Biochemist: The target is a BLUF domain-containing protein from Actinoplanes: MMLSRLLYYSEEHDVGVHGVLRILDEARAGNQREQITGVLAFDRRWFLQCLEGSREVVTRKFLAIARDPRHTGVTLMAFEEVGERLFPDWSMGAINVIDRGSFHPPSMTASSALDTLCGLQAAGATM

The starting minibinder is: QNKEEYKSILKLFKDAMDELKKEGKLPKKVEDFYDKVVKNVKEGKANLKKEVDELFKILKEAAK

Predicted structure:
């Protein structure tokens, strides 16, 4: 399997934490079946998401995500072959960064966005 | 079973409930069920997947 990692941001229109939970619920079983892992970070305006899996499955998931009416302005930041997963144990996780100051995905490089997601995931897991 | 993923999901449920509570929109039934799930997890009695699945179901019904 060619392991790929895809990173994108988009503008969500205040779907609320409840709305994100619904997105997670819809995605989790399919992602586990298709060996997709990843993390979604969100505030009241922005989604930032990483997806990992086979090149073909990640592409199909991203195309479906881009058509989802719950966000706009879907912008691909990176799509590349990788040697290992960053989030191997997460079929889909979400991290609420509402009330955090410096969350602006359009200003991030792909590298800084990945660092941000890894830092957020690690902070959520330390408890 | 990925405990860290389920713990992250439980935190997200807490955040959603806190937002609804501040708005006066959190049903007591949902809050009571969440508290029971957290207690069961802390006591080592929980099937994490089953409890999380039920939380999603209750939250969907409350949102209708």
């Amino acid at each position: 399997m060619m392991l790929s990692r895809l990173l994108y941001y988009s503008e969500e229109h205040d779907v609320g934490v409840h709305g994100v939970l619904r997105i997670l619920d819809e995605a989790r079983a399919g992602n586990q079946r298709e060996q997709i892992t990843g993390v979604l970070a969100f505030d009241r305006r922005w989604f930032l998401q990483c997806l990992e899996g086979s090149r073909e499955v990640v592409t199909r998931k991203f195309l479906a995500i881009a058509r989802d009416p719950r966000h706009t302005g879907v912008t691909l930041m990176a799509f590349e072959e990788v040697g290992e997963r960053l989030f191997p144990d997460w079929s889909m996780g979400a991290i609420n960064v509402i009330d955090r100051g410096s969350f602006h995905p359009p200003s991030m490089t792909a590298s800084s966005a990945l660092d941000t997601l890894c830092g957020l995931q690690a902070a959520g897991a330390t408890m | 079973q990925n405990k860290e993923e389920y713990k992250s999901i439980l935190k997200l449920f807490k955040d959603a409930m806190d937002e609804l509570k501040k708005e006066g929109k959190l049903p007591k039934k949902v809050e009571d069920f969440y508290d029971k799930v957290v207690k069961n997890v802390k006591e080592g009695k929980a099937n994490l997947k089953k409890e999380v699945d039920e939380l999603f179901k209750i939250l969907k019904e409350a949102a209708k």

Where do they meet?

Structural biologist: Binder helices 1 and 3 face a target helix bearing V17, H18, L21, D25 and R28. Helix 1 also reaches the target's strand residues F42, A94 and N96 and its loop around W90. All structures and binding effects here are computed predictions, not experimental measurements.

Biochemist: The first mutant combines E4Y and F56L. Binder E4, in helix 1, grazes target W90 and A125, while binder F56, in helix 3, rests on target L21, D25 and R28. Is it worth synthesizing for tighter binding?

Structural biologist: No, it is predicted to bind worse, so the starting design remains the parent. No reliable pose emerges, leaving no contacts to explain the loss.

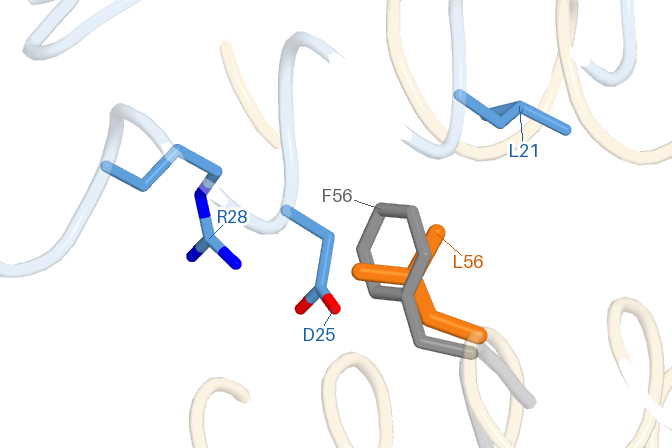
F56L beside target L21, D25 and R28, with the old side chain gray, the new one orange and target residues blue. Each close-up shows one of several predicted models, with close polar atoms joined by dashes; only those that persist from model to model count as bonds in the text.

Biochemist: Now pair F56L with I58M, at a helix 3 position with no stable target contact. What happens to complex formation?

Structural biologist: It is predicted to be disfavoured, and the parent stays. Binder L56 keeps target D25 and R28 but trades L21 for L24, while binder L12 loses target V17 and L21. The smaller side chain may seat the helices differently, though I58M could contribute.

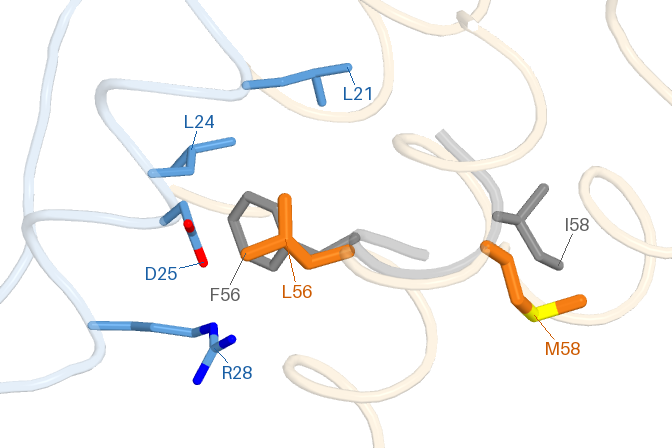
F56L and I58M with target L21, L24, D25 and R28.

Biochemist: Next are E5M and A63M. Binder E5 lies against target W90 and S91 and hydrogen-bonds to the backbone of S91 and M92; binder A63 touches target H18. Is predicted affinity better than the parent's?

Structural biologist: Yes, modelled affinity improves, making this the new parent. Binder M5 nestles against target W90, S91 and M92, while binder M63 has no steady contact. Methionine may suit that largely nonpolar patch better than a carboxylate, but neither mutation is tested alone.

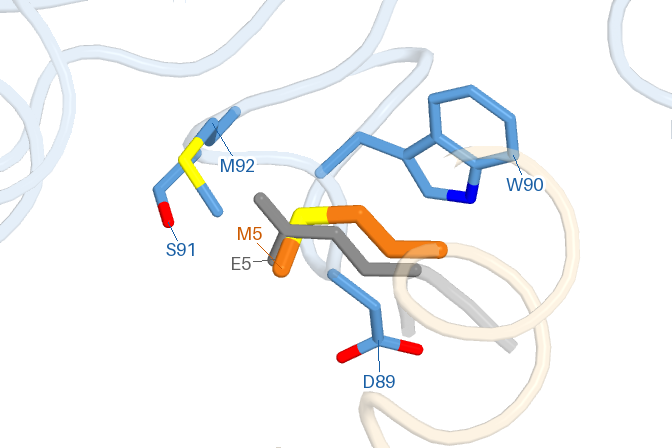
E5M with target D89, W90, S91 and M92.

Biochemist: Binder F56 now touches target M92 as well as L21, D25 and R28, and binder L59 just brushes target L21. Are F56Y and L59V bad news for binding?

Structural biologist: Neither good nor bad, by prediction, so the parent stands. Binder Y56 retains target L21, D25 and R28 and hydrogen-bonds to the L21 backbone; binder V59 skims target H18. Keeping an aromatic ring probably preserves most of the packing.

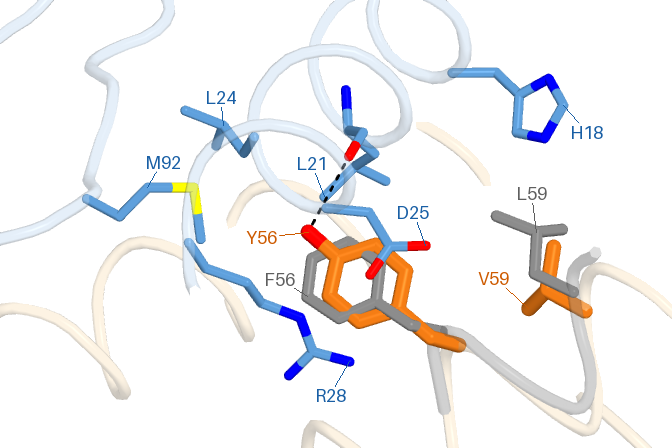
F56Y and L59V with target H18, L21, L24, D25, R28 and M92.

Biochemist: Assume Q1S, F13Y and F56L go in together. The binder's terminal Q1 grazes target D89, and its F13, in helix 1, shares target L21 with its F56. Is binding predicted to drop?

Structural biologist: Yes, it is predicted to drop, and none is kept. The pose shifts: binder Y13 hydrogen-bonds to target R28, but binder L56 holds only target D25, and binder M5 loses target S91 and M92. Lost packing may outweigh the new polar contacts.

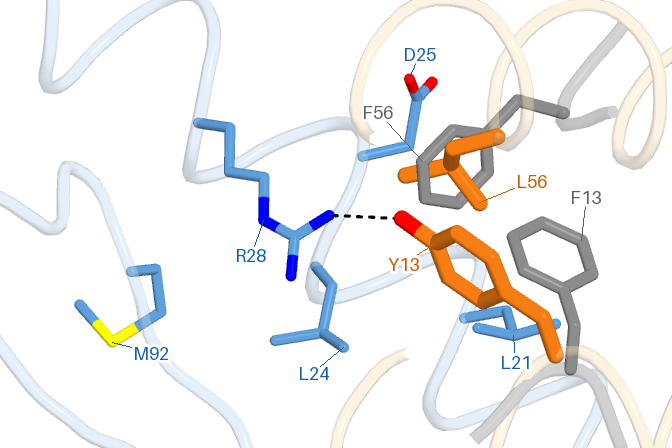
F56L and F13Y with target L21, L24, D25, R28 and M92.

Biochemist: Binder E19, in helix 1, touches target V17 and hydrogen-bonds to its backbone. Is E19V worth making alongside F56T, which removes the ring lying against the target helix?

Structural biologist: No, predicted binding is far worse, with no dependable pose. Both replacements are short and beta-branched, so they may sacrifice reach and helix stability together.

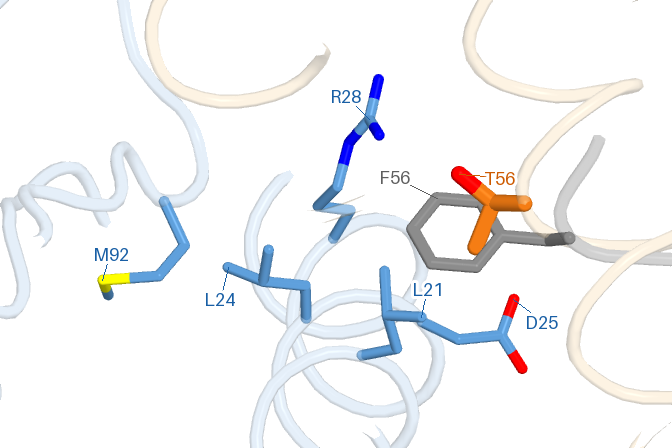
F56T with target L21, L24, D25, R28 and M92.

Biochemist: How would Y6F with E19R affect complex formation? Binder Y6 lightly touches target M92, and binder E19 still holds target V17.

Structural biologist: It is predicted to be strongly disfavoured, so the parent stays. The mutant cannot be placed reliably. Charge reversal is a plausible cause, since binder E19 pairs with target R44 in the starting design, but losing the tyrosine hydroxyl could also matter.

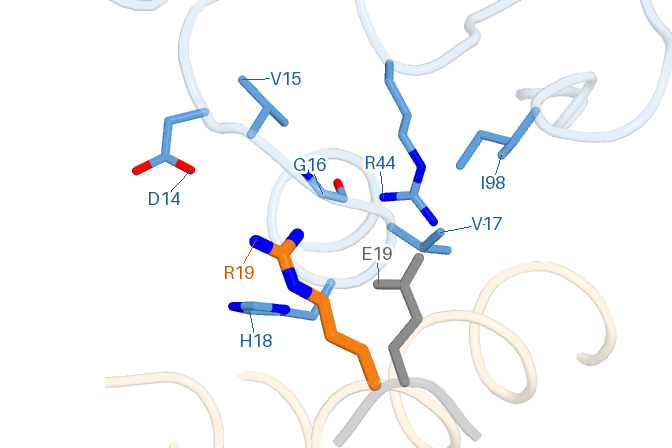
E19R, laid onto the parent's pose, with target D14, V17, H18 and R44.

Biochemist: Do E4G and S8N improve predicted affinity? Binder E4 only skims target W90 and A125, while binder S8, a helical turn along, sits against target W90.

Structural biologist: Yes, computed affinity is better, and both carry forward. Binder N8 keeps target W90 and adds a hydrogen bond to the target's A94 backbone; binder G4 remains peripheral. The amide's longer reach may help, although the mutations are not separated.

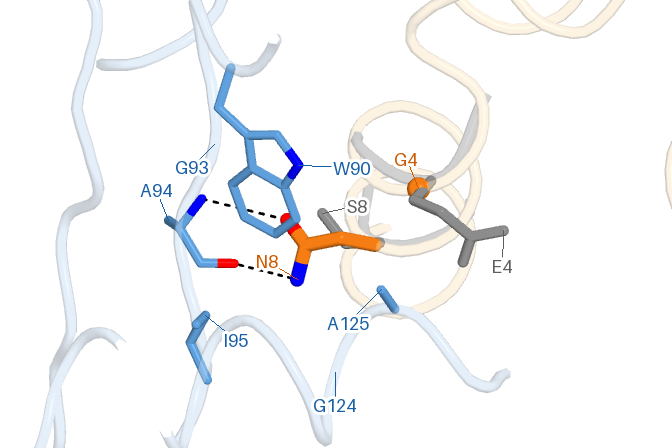
S8N and E4G with target W90, G93, A94, I95, G124 and A125.

Biochemist: Are L12E, F13Y and L59R bad news? Binder L12 sits among target V17, L21, F42 and A94. Binder F13 touches target L21, and binder L59 meets target H18.

Structural biologist: Yes, predicted binding falls sharply, and the mutant is set aside. There is no trustworthy pose, but burying glutamate in that hydrophobic patch would probably be costly, whatever the other mutations add.

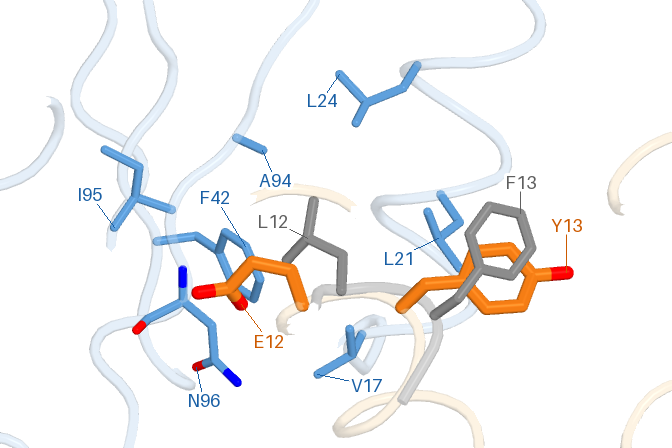
L12E and F13Y, laid onto the parent's pose, with target V17, L21, L24, F42 and A94.

Biochemist: Suppose M5N and D15I are introduced. Binder M5 covers target W90, S91 and M92; binder D15 touches target V17 and hydrogen-bonds to target N96. Does predicted binding drop?

Structural biologist: Yes, a large drop is predicted, so neither is retained. Binder N5 keeps only target W90, and binder I15 keeps target V17 without the N96 bond. Reduced packing and the missing hydrogen bond could both contribute.

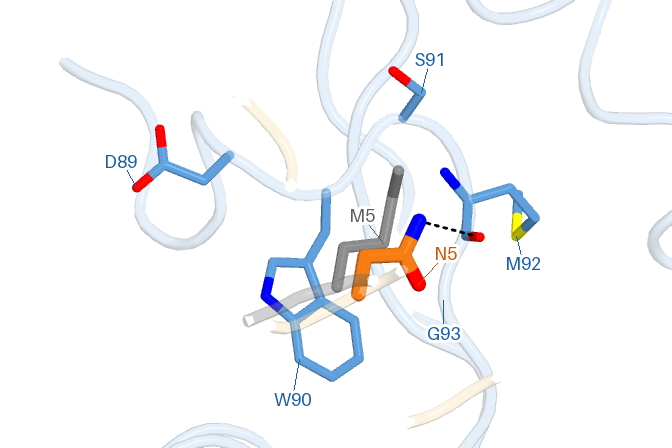
M5N with target D89, W90, S91, M92 and G93.

Biochemist: Binder L10 has no consistent target contact, while binder A16 lies against target V17 and H18. Is L10V with A16P worth synthesizing?

Structural biologist: No, it is expected to bind far worse. Binder P16 touches the same residues, but neighbouring D15 loses target V17 and N96. Proline lacks the backbone amide hydrogen a helix needs and may distort helix 1; the valine's share is unknown.

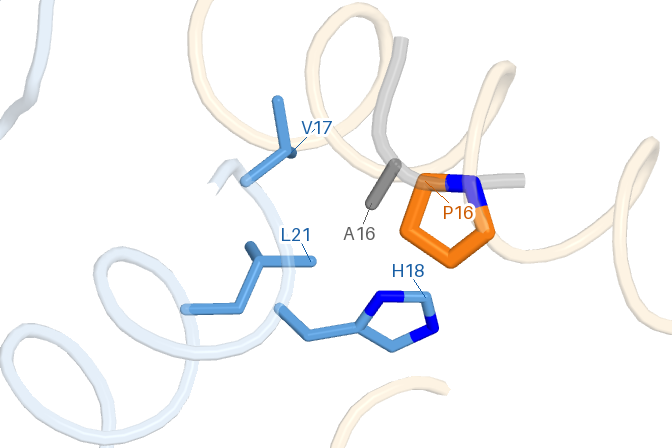
A16P with target V17, H18 and L21.

Biochemist: Predict complex formation for L12M, A16F and E19Y. All three parent residues touch target V17, with binder L12 filling the hydrophobic patch and binder E19 also reaching target G16.

Structural biologist: It is heavily disfavoured in the prediction, and the parent is unchanged. No convincing pose appears. Two added aromatic rings may crowd this closely fitted surface, but that is inference.

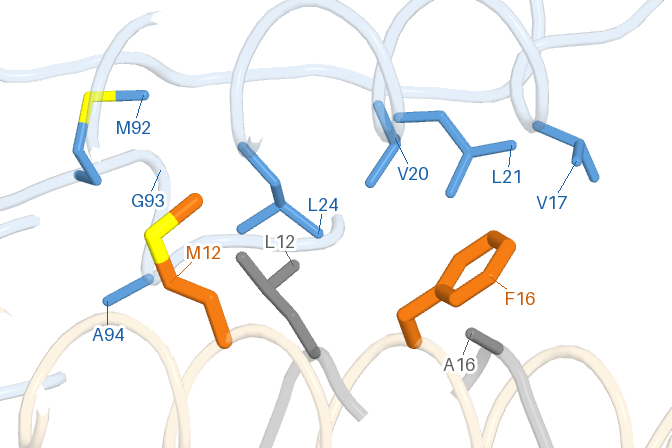
L12M and A16F with target V17, V20, L21, L24, M92, G93 and A94.

Biochemist: What about Q1S and F13Y on their own? Binder Q1 still grazes target D89, and binder F13 rests on target L21. Does modelled affinity beat the parent's?

Structural biologist: Yes, predicted affinity is better, and this becomes the parent. Binder Y13 keeps target L21 and hydrogen-bonds to R28, while binder S1 brushes target Q121. The pose shifts: binder N2 gains hydrogen bonds to target D89 and W90, and binder N8 gives up target W90 and A94. The new bonds may account for the gain. This also points to F56L as the liability when it accompanies this pair, although the parents differ.

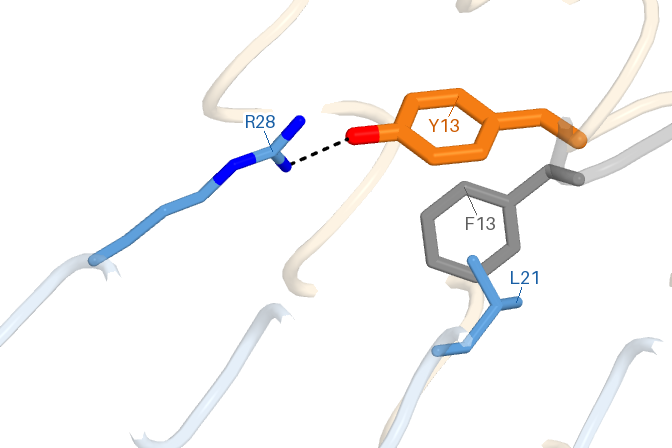
F13Y with target L21 and R28.

Biochemist: Are K11R, M17A and K60I bad news? Binder K11 touches target A125, binder M17 has no lasting contact, and binder K60, in helix 3, forms a salt bridge with target D25.

Structural biologist: No, they are good news for predicted binding, and all three join the parent. Binder R11 keeps target A125, and binder A17 stays off the interface. Binder I60 loses the salt bridge but lies against target L21 and D25, while binder F56 gains target L24. Broader nonpolar packing may repay the lost charge pair, though no single mutation can take the credit.

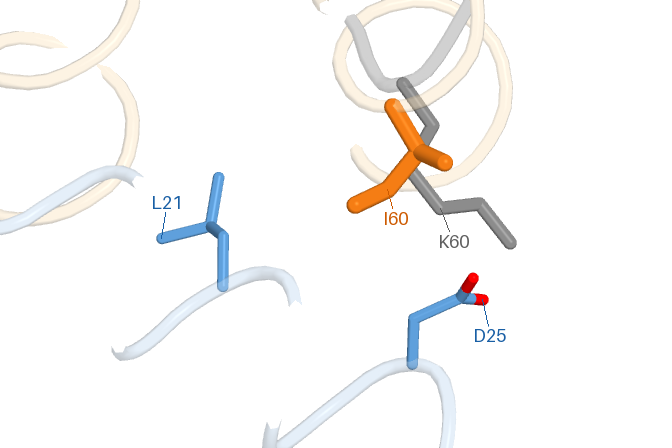
K60I with target L21 and D25.

Biochemist: Binder I9 contacts target W90, G93 and A94, and binder K42, in helix 2, leans on target M127. With I9L and K42M, is binding predicted to fall?

Structural biologist: No, it is predicted to stay about level, so the parent remains. Binder L9 keeps target W90 and A94 but loses G93, and binder M42 only grazes target M127. Leucine seems to supply much the same hydrophobic surface as isoleucine.

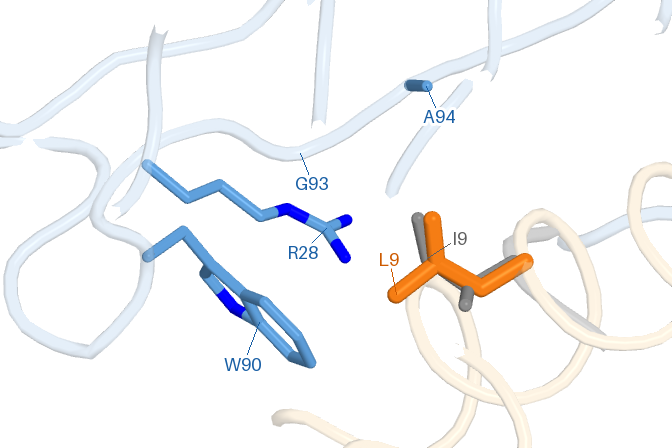
I9L with target R28, W90, G93 and A94.

Biochemist: Is a mutant with D15I, E19D and K49Y worth making? Binder D15 now just brushes target V17 and N96, binder E19 rests on target V17, and binder K49, in helix 3, has no steady partner.

Structural biologist: No, it is predicted to bind worse. Binder I15 settles against target V17, binder D19 hydrogen-bonds to target H18 instead of touching V17, and binder Y49 finds no partner. Binder A16 loses its backbone hydrogen bond to target H18 and its contact with L21. That rearrangement may be the cost, but contacts are gained too, so the cause is unclear.

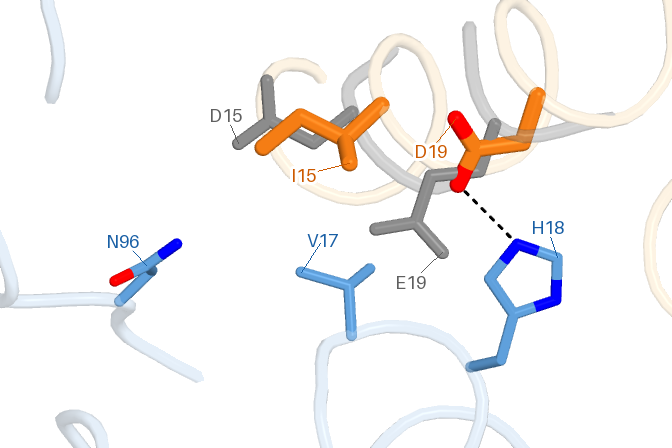
D15I and E19D with target V17, H18 and N96.

Biochemist: Which design is best overall?

Structural biologist: The one carrying Q1S, E4G, E5M, S8N, K11R, F13Y, M17A, K60I and A63M: SNKGMYKNILRLYKDAADELKKEGKLPKKVEDFYDKVVKNVKEGKANLKKEVDELFKILIEAMK

It is predicted to bind far better than the starting design, with a confidently modelled interface.

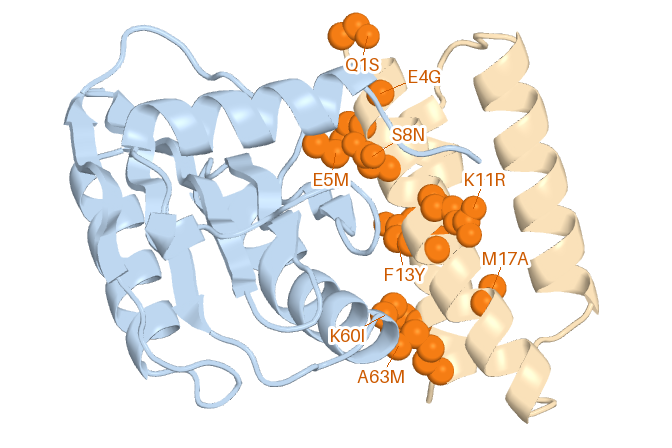
The whole final complex, with the target pale blue, the binder pale orange and side chains that differ from the start as orange spheres.

Biochemist: So what does this target want from a binder?

Structural biologist: The predictions favour a hydrophobic centre around target L21. Binder L12 covers target V17, L21 and F42, while binder F56, L59, I60 and M63 line the target helix. An aromatic ring looks preferable at binder position 56, and tyrosine at 13 combines packing with a hydrogen bond to target R28.

Around target W90, they favour methionine at binder position 5 and isoleucine or leucine at 9. Asparagines supply the polar contacts: in the final pose, binder N2 bonds to target D89 and W90, and binder N8 to target R100 and the backbone of L120 and A125.

Near target V17, they favour keeping binder D15, a small A16 and E19. The binder changes to avoid are charge at 12, proline or bulk at 16, asparagine at 5, and leucine or threonine at 56, bearing in mind that each appears only alongside other mutations.